Client: The target is an Lrp/AsnC family transcriptional regulator from an unclassified Microbacterium, possibly one domain of it: MRAPRADAAAARVIRDIRVRLDSAALGYPLQGIIKVRMRNHTPQNVRDLYDALAAIPHALQVFHVAGVDDFLVHVAVPSAEALRDTVLRHITVHPAVRSTETQLVFELRDGSGLLPVD

The starting nanobody, numbered sequentially along its chain, is: QVQLVESGGGLVQPGGSLRLSCAASGFTSSIDIMAWFRQAPGKEREGVSWLGSDGDTTTYVDSVKDRFTISRHNANNTVYLQMNMLKPEDTAIYYCAAAELDEFGNRYDEEDYWGQGTQVTVSS

The predicted pose of the binder on its target:
Amino acid sequence: MRAPRADAAAARVIRDIRVRLDSAALGYPLQGIIKVRMRNHTPQNVRDLYDALAAIPHALQVFHVAGVDDFLVHVAVPSAEALRDTVLRHITVHPAVRSTETQLVFELRDGSGLLPVD
Amino acid sequence: QVQLVESGGGLVQPGGSLRLSCAASGFTSSIDIMAWFRQAPGKEREGVSWLGSDGDTTTYVDSVKDRFTISRHNANNTVYLQMNMLKPEDTAIYYCAAAELDEFGNRYDEEDYWGQGTQVTVSS
Repeated sequence: MRAPRADAAAARVIRDIRVRLDSAALGYPLQGIIKVRMRNHTPQNVRDLYDALAAIPHALQVFHVAGVDDFLVHVAVPSAEALRDTVLRHITVHPAVRSTETQLVFELRDGSGLLPVD
Repeated sequence: QVQLVESGGGLVQPGGSLRLSCAASGFTSSIDIMAWFRQAPGKEREGVSWLGSDGDTTTYVDSVKDRFTISRHNANNTVYLQMNMLKPEDTAIYYCAAAELDEFGNRYDEEDYWGQGTQVTVSS
């Protein structure tokens, strides 16, 4: 018996399939969101900073946002000391960064998602 | 009571070198970042280079990479900016700046402390 093939419409919607890993079990129990405000908002500075933030080791995702802050950087790290190192070495000293503020994540919960559930 | 004093500015020909110094005094805790900024006539002040308290974390604005080197003498809280291959575009008042960071390495606004500036003029 052959395995069923994915529906063509589902294949176009599905970008890829990945495992979800427990960051705490991998040795990264602490998560933070670093709010980043830029000094100057030239298109080049925005692109350069975005690329730099996305390349930070153990960065889970980077949001380019509207409002007072320009980026939110979501990270998972082993300790508070590692969090400070990450912020200082990769964000605070970056030429385009004016200011940062770090918020510890106490809990992350997935939302309902986009697909219907019965 | 916190003071940052720049020195070493002057007139130099294109291609020349200068070394700026910034002496910091009056701090009751360690400085986490020291930095150099510059302001050319009619332009906004721009950051040039930053140095973290570990002495190894350095950044530079692209226009000065490979020409300028920031360093620190920890024994006397002095920061240097070695400027090589100077161009007329480097003409500006150069300011030393410093910041104390929070426990997470954040700076909640721009640098906390500023010097008075030293003039660098690059012309033939």

Consultant: All structures and binding effects here are computed, not measured.

Client: What does D109S in the binder's CDR3 do?

Consultant: Predicted binding is greatly reduced. Asp109 forms a salt bridge with target Arg98, which neutral serine cannot replace. The variant has no reliable modelled placement, so the lost charge is only a likely cause.

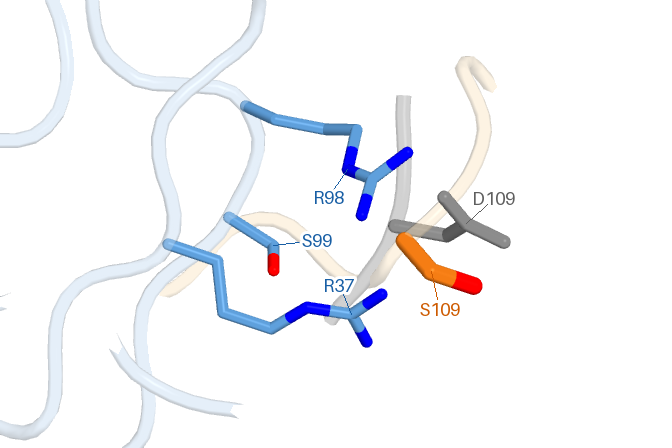
D109S near target Arg37, Arg98 and Ser99, with the old side chain gray, the new one orange and target residues blue. In every panel, a dashed line is a polar contact in that particular model; the description keeps to bonds found in a majority of the models.

Client: And G52A, in CDR2?

Consultant: It is predicted to bind more tightly and becomes the reference. Gly52 has no lasting contact, whereas alanine's methyl group rests against target Leu88. That small hydrophobic gain seems to outweigh binder Thr57 losing touch with target Val93.

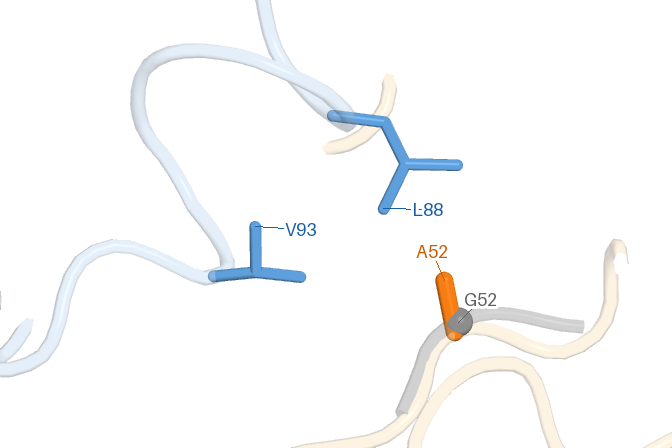
G52A with target Leu88 and Val93.

Client: What about Y108D in CDR3?

Consultant: It is inferior by the score. Tyr108 lies against target Glu101, while aspartate touches target Ser99 instead. Binder Asp109 switches its salt bridge from target Arg98 to Arg39, and binder Glu111 loses its own. An acid near Glu101 may be unwelcome.

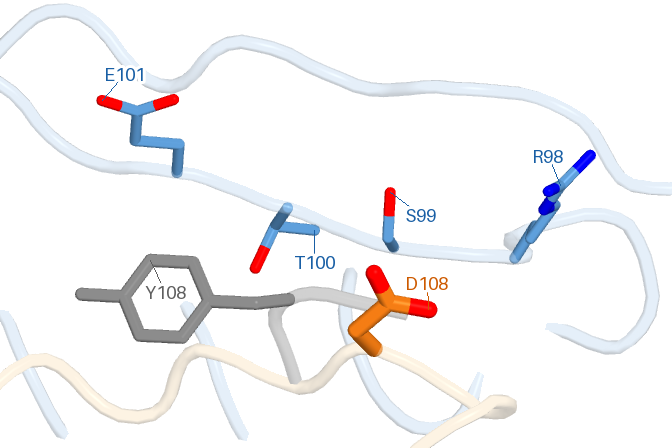
Y108D beside target Arg98, Ser99, Thr100 and Glu101.

Client: How does N106H, also in CDR3, fare?

Consultant: It is expected to be a weaker binder. Asn106 hydrogen-bonds to target Thr100 and Thr102. Histidine bonds to the Thr102 backbone but gives up Thr100, and binder Phe104 loses its packing with target Leu83 and Thr102. The compact amide probably fits this strand better.

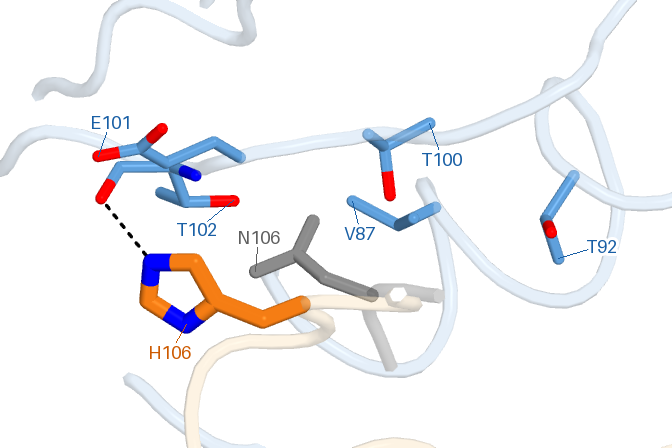
N106H among target Val87, Thr92, Thr100, Glu101 and Thr102.

Client: What happens next door with G105K?

Consultant: The change is predicted to be very harmful. The backbone of Gly105 hydrogen-bonds to target Thr92, and with lysine the complex cannot be modelled with confidence. A long side chain may have no room here.

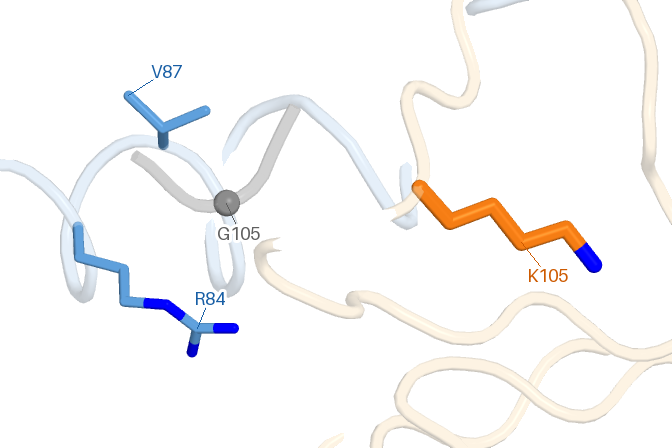
G105K laid onto the earlier pose, near target Arg84 and Val87.

Client: And T57Q in CDR2?

Consultant: Predicted binding is reduced. Thr57 both touches and hydrogen-bonds to target Arg89. Glutamine keeps only the touch, and binder Asp54 loses its salt bridge to that arginine, so the longer polar chain seems to offer nothing in return.

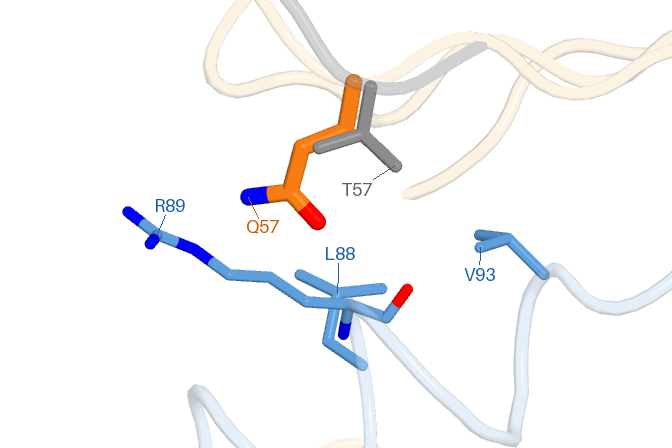
T57Q with target Leu88, Arg89 and Val93.

Client: What does L101M do in CDR3?

Consultant: It is predicted to be harmless, but no real gain, so leucine stays. Leu101 contacts target Thr92. Methionine also reaches target Arg84 and Leu88, with a backbone hydrogen bond to Arg84. Losses elsewhere, including binder Phe104 against target Leu83, may cancel this.

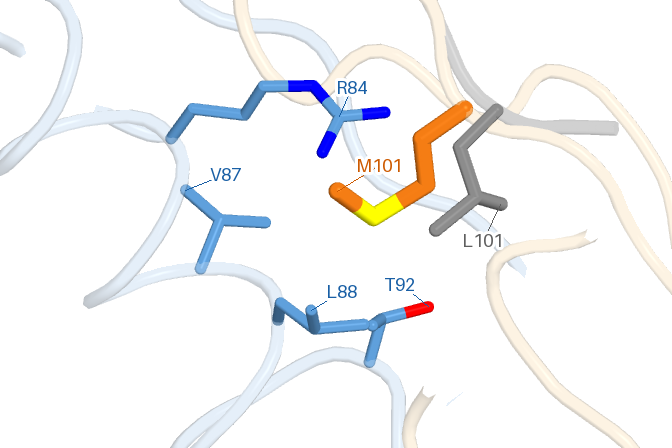
L101M with target Arg84, Val87, Leu88 and Thr92.

Client: How about G105Q?

Consultant: It is far inferior by the score. Glycine's backbone bond to target Thr92 disappears, and glutamine only grazes target Thr100 and Glu101. Together with lysine, this suggests that the loop needs glycine's small size or backbone flexibility.

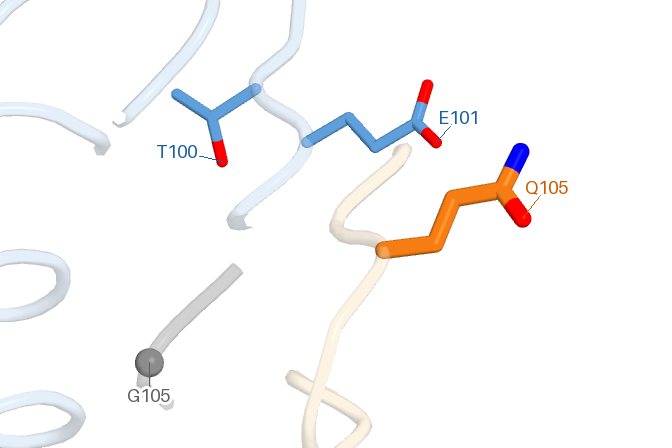
G105Q near target Thr100 and Glu101, with the old binder laid onto the new pose.

Client: And F104Y, one residue earlier?

Consultant: Predicted binding is essentially unchanged, and phenylalanine stays. Both rings sit against target Leu83, Thr102 and Leu104. The ring apparently does the work, with the hydroxyl adding no new bond.

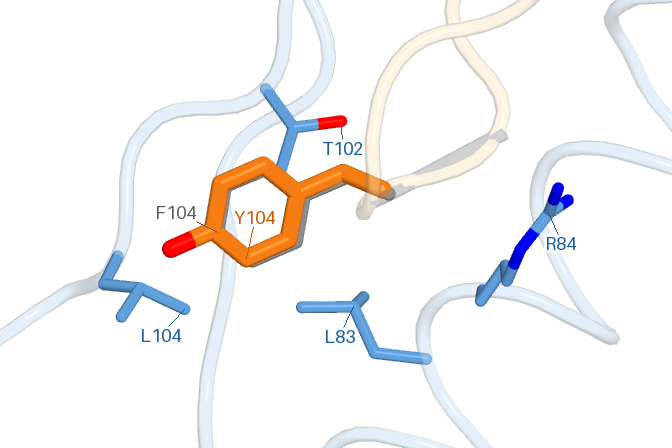
F104Y with target Leu83, Arg84, Thr102 and Leu104.

Client: What about E111T, late in CDR3?

Consultant: It is predicted to bind more weakly. Glu111 pairs with target Arg39, whereas the short, neutral threonine makes no consistent contact. Binder Asp109 also loses its bridge to target Arg98, so these acids may support each other's placement.

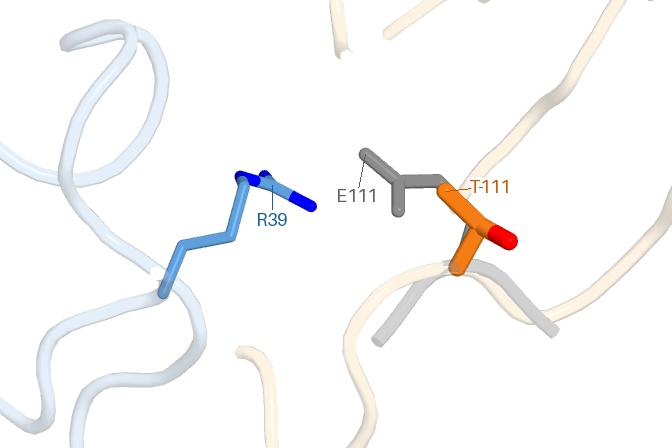
E111T with target Arg39.

Client: And its neighbor, with E110H?

Consultant: Predicted binding is sharply reduced. Glu110 lies along target Arg98, while histidine finds no stable partner. Binder Glu111 and framework Phe37 both lose target Arg39, suggesting that the disturbance spreads beyond one side chain.

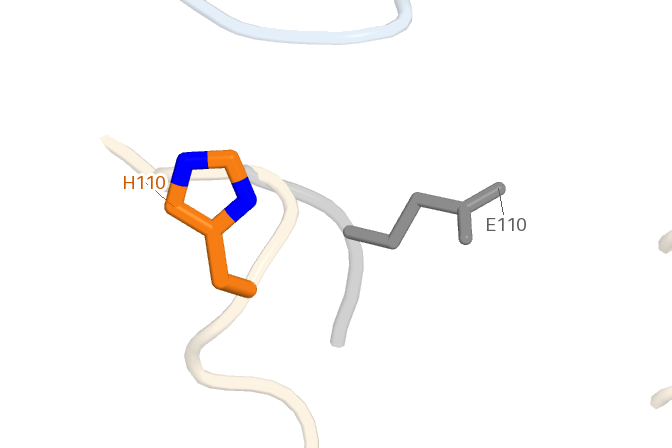
E110H, with the old binder laid onto the new pose and no target residue close enough to draw.

Client: What does T57I do in CDR2?

Consultant: It is superior by the score and becomes the reference, alongside Ala52. Isoleucine gives up threonine's hydrogen bond to target Arg89, but still touches it and adds target Leu88. Binder Asp54 moves its salt bridge from target Arg89 to Arg84, and binder Ile33 loses Leu88 and Val93. Glutamine also lost the hydrogen bond, so branched hydrophobic packing plausibly makes the difference.

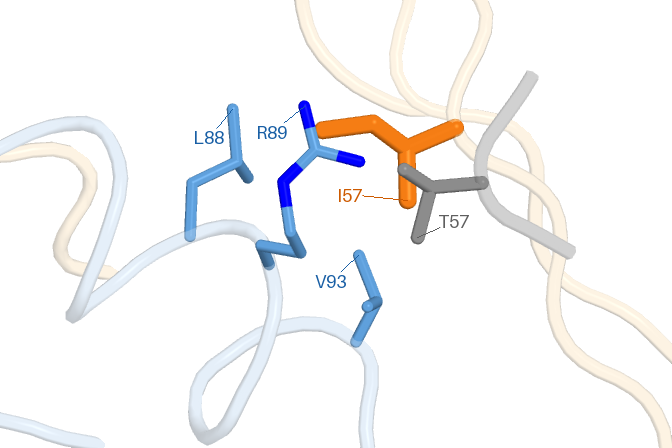
T57I with target Leu88, Arg89 and Val93.

Client: How does L101F in CDR3 compare?

Consultant: It is expected to be a much weaker binder. Leu101 now only brushes target Leu88 and Thr92. Phenylalanine presses against both, but binder Ala52 loses Leu88. The rigid ring may crowd this patch in a way that flexible methionine, in the earlier reference, does not.

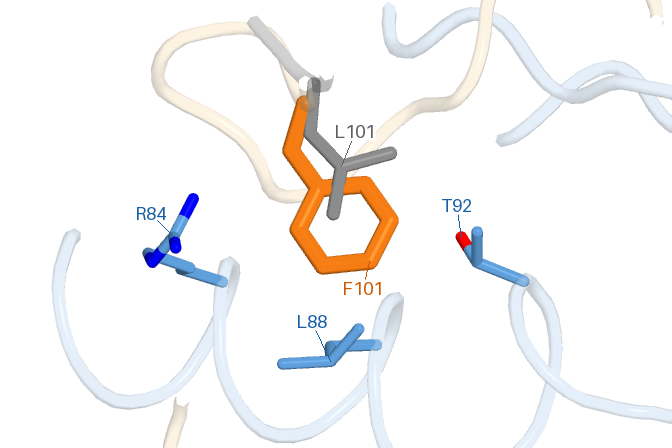
L101F with target Arg84, Leu88 and Thr92.

Client: And N106Y?

Consultant: It is far inferior by the score. Asparagine's hydrogen bonds to target Thr100 and Thr102 give way to a backbone pairing with Thr102 and packing against it and target Leu104. Binder Ile57 loses target Leu88, and binder Asp54 loses target Arg84, so accommodating the ring seems to shift CDR2 too.

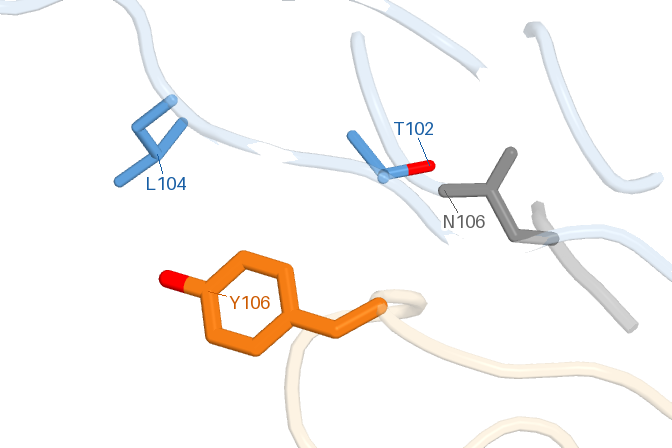
N106Y with target Thr102 and Leu104, the old binder laid onto the new pose.

Client: What about D54E in CDR2?

Consultant: Predicted binding is about unchanged, so aspartate stays. Either acid forms a salt bridge with target Arg84. Glutamate also leans on that arginine and target Leu88, without evident benefit, so charge probably matters more than length.

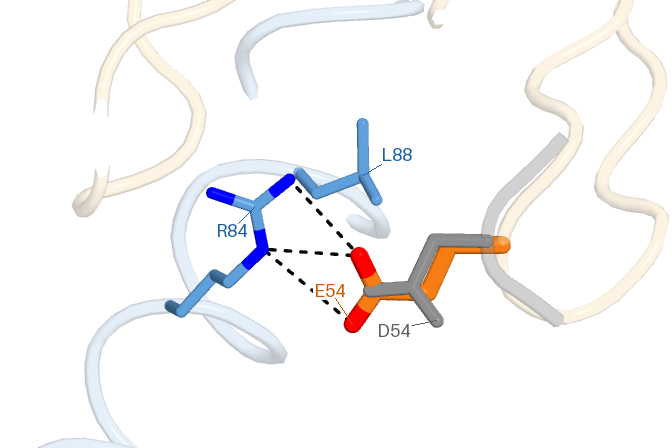
D54E with target Arg84 and Leu88.

Client: How does N106W fare?

Consultant: It is predicted to be severely harmful. No trustworthy binding arrangement emerges, leaving tryptophan's contacts unknown. Like histidine and tyrosine, it is presumably too bulky to reproduce asparagine's bonds to target Thr100 and Thr102.

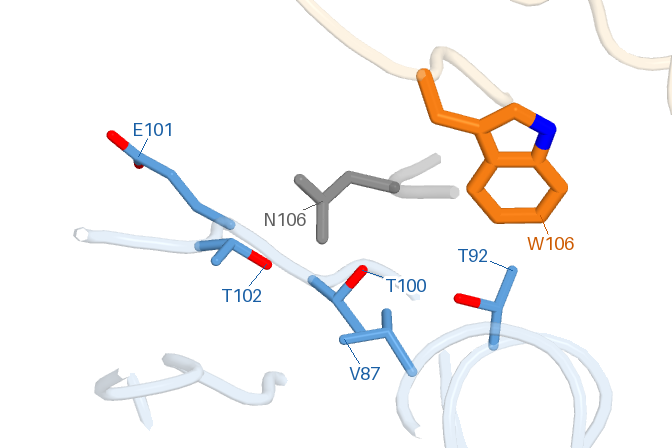
N106W laid onto the earlier pose, among target Val87, Thr92, Thr100, Glu101 and Thr102.

Client: And Y108R in CDR3?

Consultant: Predicted binding is improved, and this becomes the reference. Tyrosine rests against target Glu101, while arginine only skims target Ser99, Thr100 and Glu101. Elsewhere, binder Trp50 gains target Arg39 and binder Thr59 gains target Pro95. Positive charge near Glu101 could help, consistent with aspartate's decline, but no salt bridge appears and the contacts do not fully explain the gain.

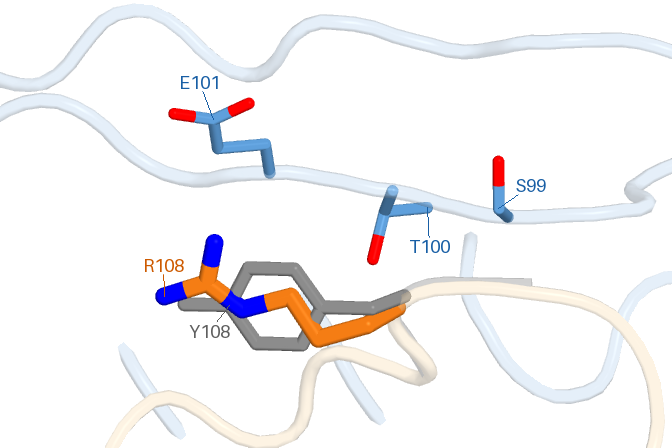
Y108R beside target Ser99, Thr100 and Glu101.

Client: What does A52W do in CDR2?

Consultant: It is predicted to bind far more weakly. Tryptophan touches target Leu88 just as alanine does, but binder Ile57 loses that leucine and binder Asp102 loses its backbone bond to target Arg84. There seems to be room for a methyl group, but not a double ring.

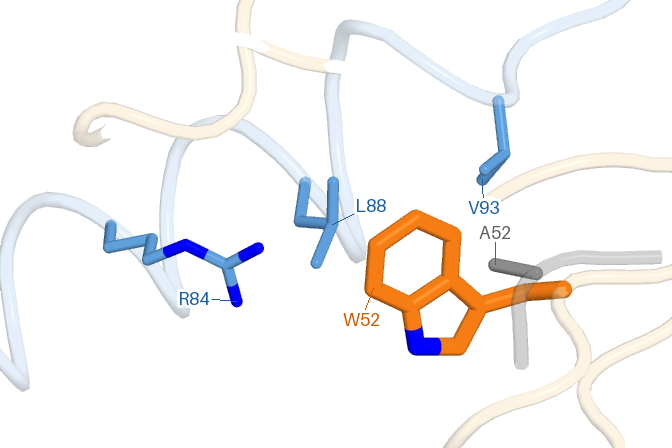
A52W with target Arg84, Leu88 and Val93.

Client: Which design is best overall?

Consultant: The one combining G52A, T57I and Y108R. It is far superior to the start by the score, with a confidently predicted interface: QVQLVESGGGLVQPGGSLRLSCAASGFTSSIDIMAWFRQAPGKEREGVSWLASDGDITTYVDSVKDRFTISRHNANNTVYLQMNMLKPEDTAIYYCAAAELDEFGNRRDEEDYWGQGTQVTVSS

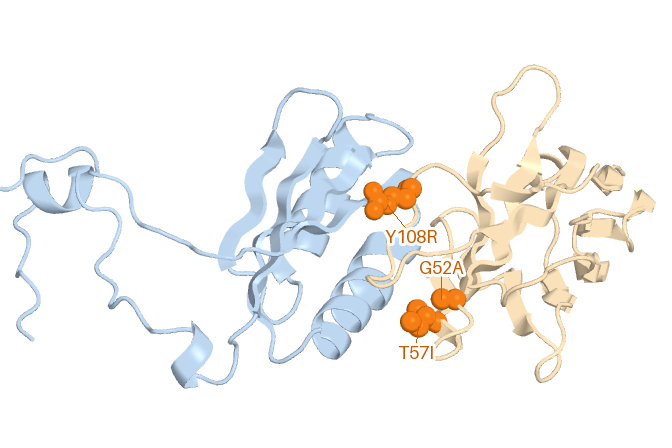
The final complex, with the target pale blue, the binder pale orange and the changed side chains as orange spheres.

Client: So what does this target want from a binder?

Consultant: Around the target's helical Leu88, the predictions favor modest hydrophobic side chains: alanine at binder position 52, isoleucine at 57, and leucine or methionine at 101. Either acid at 54 suits target Arg84.

In CDR3, they favor phenylalanine or tyrosine at 104 against target Leu83 and Leu104, glycine at 105 by target Thr92, and asparagine at 106 for target Thr100 and Thr102. Binder Arg107, never varied, hydrogen-bonds to the target backbone. Arginine is preferred at 108, followed by acids at 109 to 111 facing target Arg98 and Arg39.

They disfavor removing those acids, adding one at 108, putting glutamine at 57 or long side chains at 105, and forcing large rings into 52, 101 or 106.